Biochemist: The target is the flagellum biosynthesis repressor protein FlbT from Alphaproteobacteria: MALKLSLKPGEKFVVNGAVIANGDRRSSLVIQNKVSILREKDIMRQEDVNTPARRIYFPIMLCYLDPDSRAKYIEEFMTRMTEFMSVVEDPEAKARCIEISADVMNSNYYRALMTCKKLFDYEKKRLEYVP

The starting nanobody, numbered sequentially along its chain, is: QVQLQESGGGLVQAGGSLRLSCAASGSILVIFKMGWYRQAPGKQRELVAAITGIGSPTYANSVKGRFTISRDNAANTVYLQMNSLKPEDTAVYYCNVKPLTRPLEFEDYWGQGTQVTVSS

Predicted structure:
């Protein structure tokens, strides 16, 4: 299964801890194996870590981006996930938490991040419901 | 891209205290680690203390219990509280920041250094 990427001039992305930059012209790449890619839009800024689900996302993201401190990030992840699960009652949200935790334990960080975005949707709906 | 503003060095008598600070500004998405290294004359640069983006600190054995590192994530600022200072703590102290910047780039940034002198 191949991934095709259309890249703007100067566009950058992260693959397996490396930053790849496109040159000064539009280009197209075909990645012939499955690979996890983080673009700038997937990178959570430090200042935006301000909800319980975001506090789960951030250490997972750091596991992918900064493997040298991975053990510390996994410890943080476990703390924040435990806190989140202690107050979540929705069965679907709990199932996502289990799915995320399994992916983190298997070093499937990109998949864990994509699943964690579904928790952002869960949180957003609860906040919008507040009378 | 990233600018470091260091402050807090100076001359102090043994047993005294100093507080160093280092503020990072610029096109920063996230900071993985911030900290302090020091270099005394004729010696190699050595880690003093560092703190990760999640607030997990690390200390050199020679400063444990006397120095405390902390971080203000809202201001991308790291602080080093140095208590019970000894003459052997005399060195130039360098702020080090490991960020991911916009556009995406992994690169270390170093401060210009600030002198800490501990007299007996």
């Amino acid at each position: 299964m191949a991934l095709k990427l259309s890249l703007k001039p100067g566009e950058k992305f992260v693959v397996n801890g490396a930053v790849i930059a496109n040159g000064d012209r539009r280009s197209s790449l075909v990645i012939q194996n499955k690979v996890s890619i983080l673009r700038e839009k997937d990178i959570m800024r430090q200042e935006d870590v301000n909800t319980p689900a975001r506090r789960i996302y951030f250490p997972i993201m750091l596991c992918y981006l900064d493997p040298d401190s991975r053990a510390k990030y996994i410890e943080e992840f476990m703390t924040r996930m435990t806190e989140f699960m202690s107050v979540v009652e929705d069965p679907e949200a709990k199932a996502r938490c289990i799915e995320i935790s399994a992916d983190v334990m298997n070093s499937n960080y990109y998949r864990a991040l994509m699943t964690c975005k579904k928790l952002f949707d869960y949180e957003k709906k609860r906040l919008e419901y507040v009378p | 891209q990233v600018q470091l503003q260091e402050s807090g060095g100076g001359l102090v008598q043994a047993g005294g205290s100093l507080r160093l600070s280092c503020a990072a500004s610029g096109s920063i998405l996230v900071i993985f680690k911030m900290g302090w290294y020091r270099q005394a004359p004729g010696k190699q640069r050595e880690l003093v203390a560092a703190i990760t983006g999640i607030g997990s600190p690390t200390y050199a054995n020679s400063v444990k219990g006397r120095f405390t590192i902390s971080r203000d994530n809202a201001a991308n600022t790291v602080y080093l509280q140095m208590n019970s200072l000894k003459p052997e703590d005399t060195a130039v102290y360098y702020c080090n920041v490991k960020p991911l910047t916009r556009p995406l780039e992994f690169e270390d940034y170093w401060g210009q250094g600030t002198q800490v002198t501990v007299s007996s």

Structural biologist: All structures and binding outcomes here are computed, not measured.

Biochemist: In the binder, V30 touches target F58, F32 touches target L62, L65 and D66, and L104 meets target K12, F13 and E40. Suppose V30→Q, F32→W and L104→I were present. Would the predicted binding be poorer?

Structural biologist: Yes, far poorer. No reliable pose emerges, so the loss cannot be traced to any one substitution.

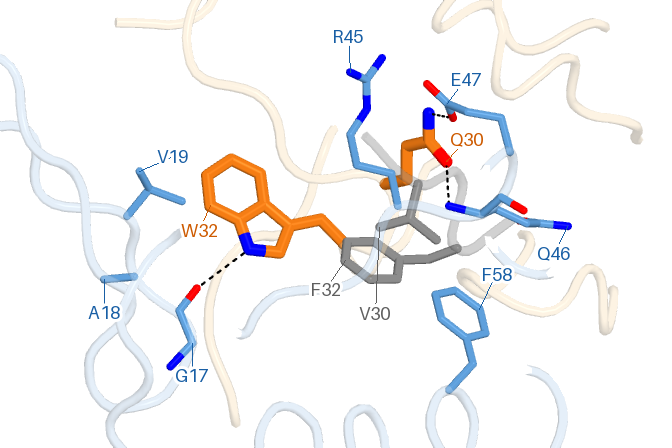
Binder V30→Q and F32→W near target V19, Q46 and F58, with old side chains gray, new ones orange and target residues blue. Throughout, dashed lines are the polar contacts of just the one model drawn; some don't hold up in repeat predictions, and the text doesn't count them.

Biochemist: Does pairing F32→L with L100→P, where the CDR3 leucine rests against target I43, make the modelled binder stickier?

Structural biologist: No, much less sticky, and its placement is uncertain. Proline may constrain the loop badly, but it is not tested alone.

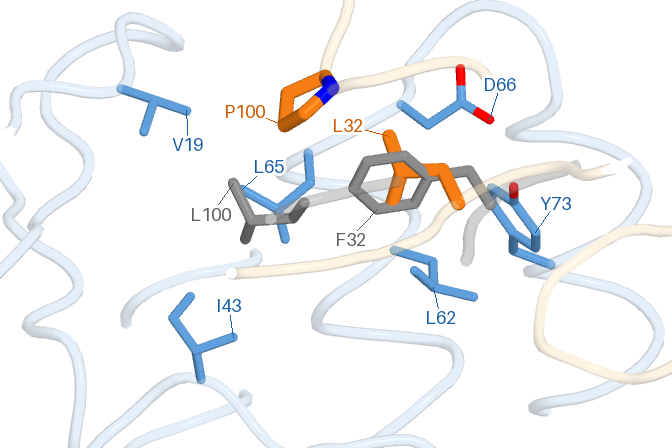
Binder F32→L and L100→P near target I43, L62, L65 and D66.

Biochemist: Binder R102 forms a salt bridge with target E40 but sits near the positive target R45, while binder F106 touches target V19. Is R102→E with F106→W a predicted upgrade?

Structural biologist: No, a downgrade. The glutamate pairs with R45 but faces the negative E40, apparently exchanging one repulsion for another. The tryptophan reaches target V19 and L65, and its share in the result is unclear.

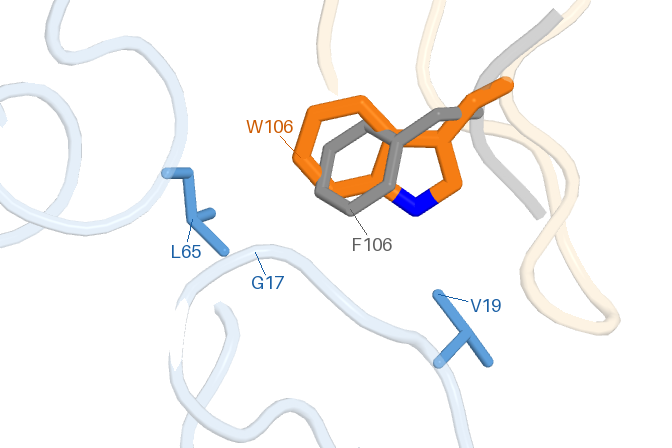
Binder F106→W beside target G17, V19 and L65.

Biochemist: Binder L29, in CDR1, lies against target E40 and I43 and makes a backbone hydrogen bond with target Q46. Binder T58 hydrogen-bonds to target K72. With L29→Y and T58→R, would you expect poorer binding?

Structural biologist: Yes, much poorer, with no dependable pose. Tyrosine could be too bulky, or arginine could repel K72.

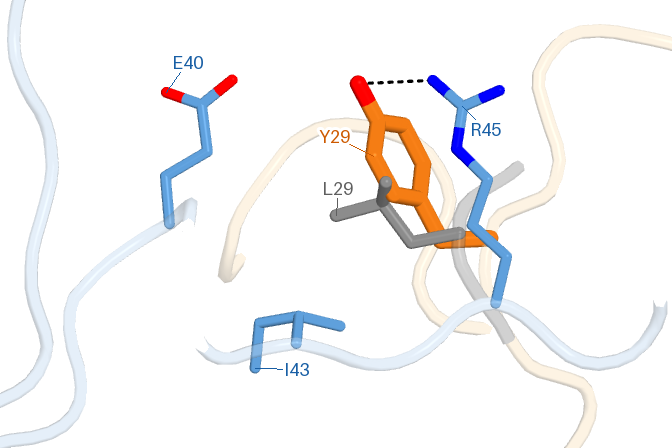
Binder L29→Y beside target E40, I43 and R45.

Biochemist: Binder I28 has no consistent contact with the target. Does I28→F make it stickier in the prediction?

Structural biologist: No, far less sticky, and the binder cannot be placed with confidence. Contacts do not explain this; perhaps the isoleucine supports the shape of CDR1.

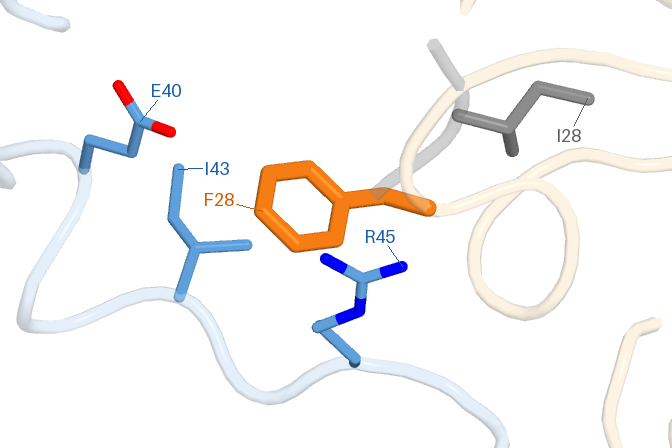
Binder I28→F, laid onto the earlier design's pose, near target E40, I43 and R45.

Biochemist: Binder L29 and L100 both touch target I43. Is L29→H with L100→F a computed upgrade?

Structural biologist: No, a downgrade, so the starting design remains the incumbent. The histidine touches target I43 and R45 and hydrogen-bonds to the I43 backbone, while the phenylalanine reaches target V14, I43 and L65. However, both position 29 and binder R71 lose their hydrogen bonds to target Q46. The two rings may shift the binder's seating.

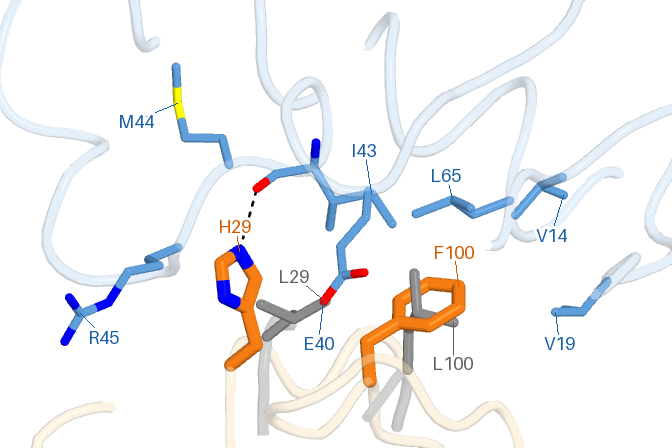
Binder L29→H and L100→F near target V14, I43, R45 and L65.

Biochemist: Suppose F32→L, at the target's L62, L65 and D66, came with R102→S, near its E40 and R45. Would the modelled binder be poorer?

Structural biologist: No, better, and this variant becomes the incumbent. Binder L32 keeps only the L65 contact, and S102 hydrogen-bonds to E40. Binder K33, T52 and P57 gain contacts with target S69, Y73 and K72, respectively, though binder R71 lets go of target Q46. A neutral serine plausibly suits a spot flanked by opposite charges, but the credit belongs to the pair. F32→L alone seems unlikely to explain the earlier loss with proline.

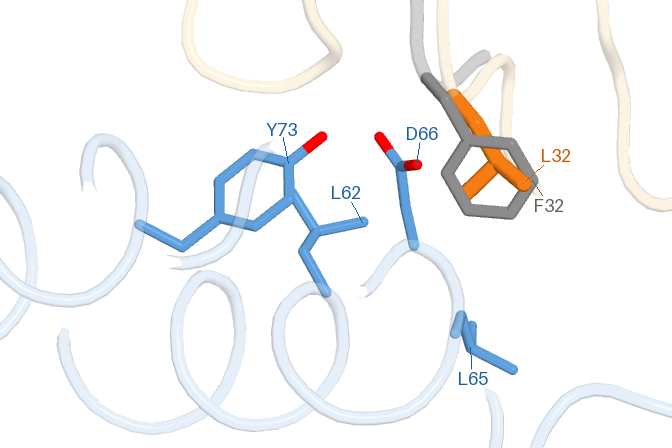
Binder F32→L beside target L62, L65, D66 and Y73.

Biochemist: In the binder's CDR2, the backbones of G53 and P57 hydrogen-bond to target Q46 and K72, respectively. Do G53→N and P57→K make for a stickier predicted binder?

Structural biologist: No, less sticky. The asparagine bonds to Q46 and touches target F58 and L62, but the lysine finds no stable partner. Binder T52, I54 and T58 also lose contacts, suggesting that the loop settles less well.

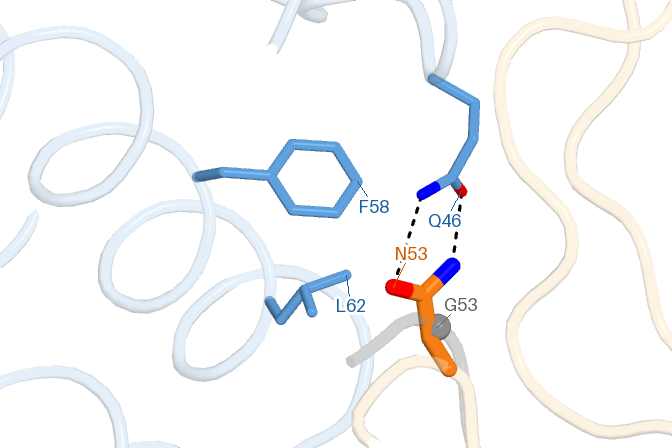
Binder G53→N beside target Q46, F58 and L62.

Biochemist: Binder T58 hydrogen-bonds to target K72, and binder L100 now touches target I43 and L65. Is T58→D with L100→I an expected upgrade?

Structural biologist: No, more of a sidegrade, and the incumbent stays. The isoleucine keeps both hydrophobic contacts. The aspartate only grazes K72 despite their opposite charges, and binder I54 loses touch with that lysine.

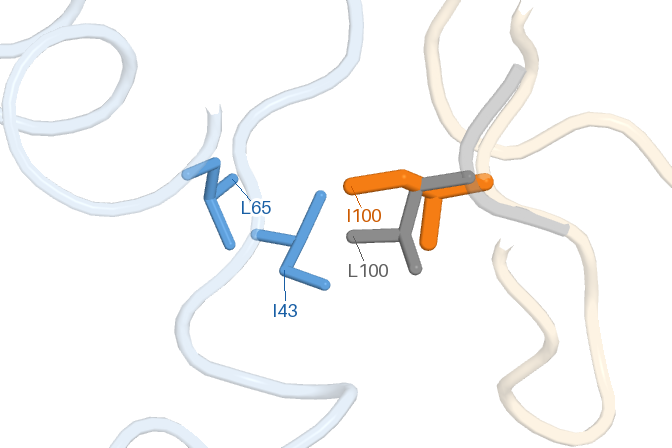
Binder L100→I beside target I43 and L65.

Biochemist: Suppose L29→Q alone replaced the leucine against target E40 and I43. Would predicted binding be poorer?

Structural biologist: Yes, poorer. The glutamine hydrogen-bonds to E40 but leaves I43. The polar bond apparently does not repay the lost hydrophobic packing.

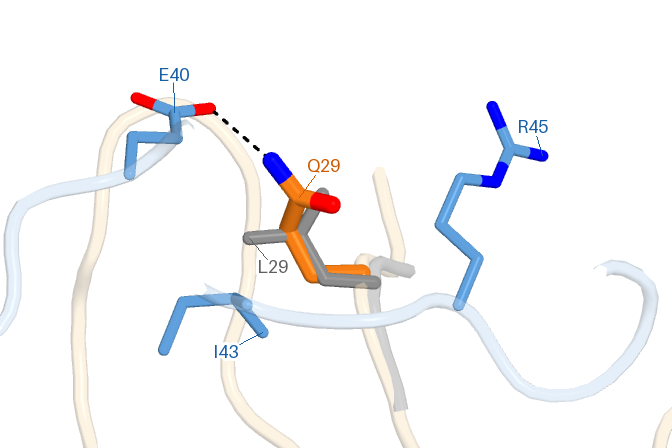
Binder L29→Q beside target E40, I43 and R45.

Biochemist: Take L29→M at that same spot, G53→A by target Q46, and L100→I against target I43 and L65. Is the modelled binder stickier?

Structural biologist: Yes, stickier, and all three pass into the new incumbent. The methionine lies along target E40, I43 and R45 and restores the backbone bond to Q46. The alanine keeps its own Q46 bond and adds target F58 and L62, while the isoleucine preserves the leucine's contacts. Binder L104 also gains target V19 and a backbone bond to E40. A flexible hydrophobic chain and an added methyl probably improve the fit, though neither is isolated.

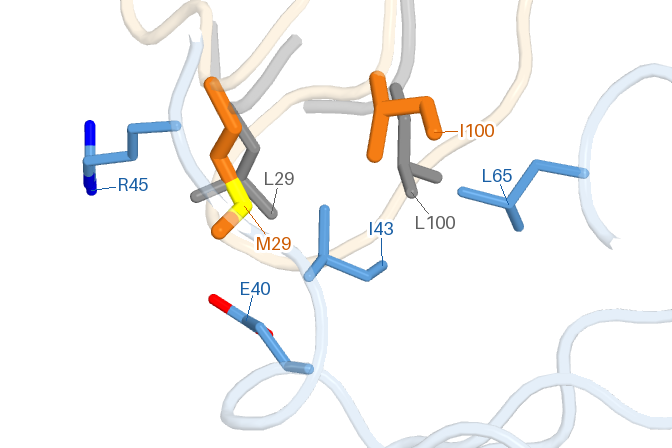
Binder L29→M and L100→I near target E40, I43, R45 and L65.

Biochemist: Binder K33 has a salt bridge to target D66 and a hydrogen bond to target S69. Is K33→T a predicted upgrade?

Structural biologist: No, a downgrade. Threonine hardly reaches D66, and both bonds disappear. Lysine's length and positive charge both seem useful here.

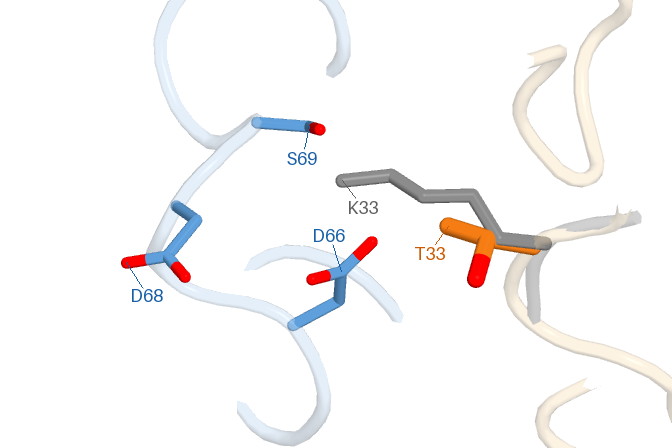
Binder K33→T beside target D66, D68 and S69.

Biochemist: Binder F106, in CDR3, now touches target V14, V19 and L65. With F106→I, would you expect a poorer binder?

Structural biologist: No, a better one, which takes over as incumbent. The isoleucine keeps both valines and gives up L65. The contacts alone do not explain the gain, but a compact side chain may fit the valines more comfortably than a ring.

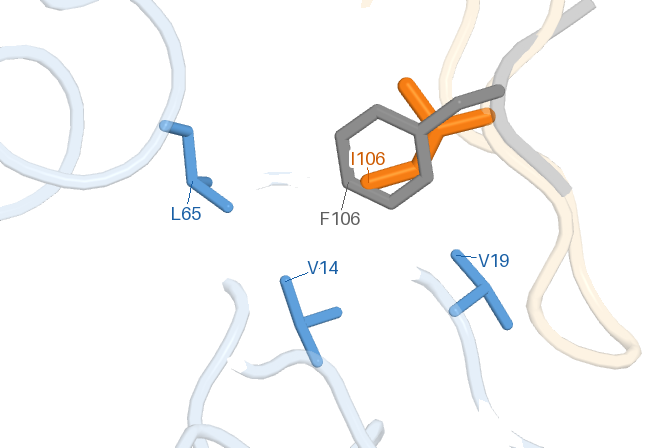
Binder F106→I beside target V14, V19 and L65.

Biochemist: Binder K33 holds target D66 and S69, and binder E105 has no regular partner. Binder L104 covers target K12, F13, V14, V19 and E40, with backbone bonds to K12 and E40. Do K33→P, L104→R and E105→D make the computed binder stickier?

Structural biologist: No, far less sticky. The proline only skims D66, the arginine scarcely meets K12, and the aspartate stays unengaged. Binder I100, S102 and I106 lose contacts too. Removing a salt bridge while putting a charge on a hydrophobic patch is a likely cause.

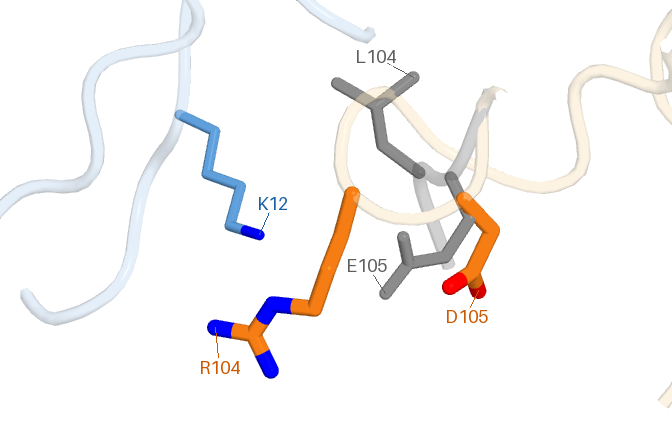
Binder L104→R and E105→D near target K12, with the old binder laid onto the new pose.

Biochemist: Binder T52 rests on target Y73, and binder L104 on the patch around target F13. Is T52→E with L104→F a predicted upgrade?

Structural biologist: No, a large downgrade. The glutamate bonds to target S69 and forms a salt bridge with target K72. The phenylalanine adds target R39 and I43 but loses target V19 and the backbone bond to target K12. Meanwhile, binder K33 loses target D66 and S69, and binder L32 loses target L65. The new contacts seem to displace more valuable ones.

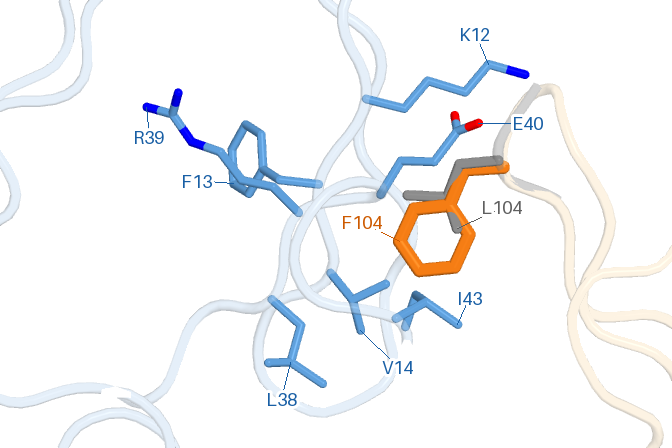
Binder T52→E and L104→F are paired in this variant, with L104→F shown among target K12, F13, V14, R39, E40 and I43.

Biochemist: Which design comes out best overall?

Structural biologist: The incumbent carrying L29→M, F32→L, G53→A, L100→I, R102→S and F106→I. Its modelled interface is confident, and it is predicted to bind far better than the start: QVQLQESGGGLVQAGGSLRLSCAASGSIMVILKMGWYRQAPGKQRELVAAITAIGSPTYANSVKGRFTISRDNAANTVYLQMNSLKPEDTAVYYCNVKPITSPLEIEDYWGQGTQVTVSS

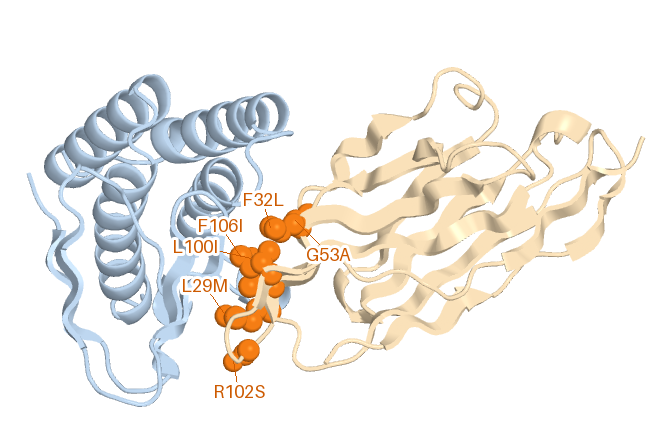
The whole final complex, with the target pale blue, the binder pale orange and side chains that differ from the start as orange spheres.

Biochemist: What does this target want from a binder?

Structural biologist: The predictions favor moderately sized, nonaromatic hydrophobic side chains at several key positions. Binder M29 and I100 cover target I43, binder L32 and I100 meet target L65, and binder L104 and I106 share target V14 and V19. Binder V30, A53 and I54 gather around target F58.

They also favor a few well-placed polar bonds: binder K33 to target D66 and S69, a neutral binder S102 to target E40, and backbone bonds from binder positions 29 and 53 to target Q46 and from binder L104 to target K12 and E40.

Single substitutions argue against phenylalanine at binder position 28, glutamine at 29 and threonine at 33, and prefer isoleucine to phenylalanine at 106. Combined substitutions suggest, less firmly, avoiding new rings at 29, 100 and 104, prolines at 33 and 100, and charges at 102 and 104. Extra contacts do not guarantee better predicted binding, especially when they come at the expense of these anchors.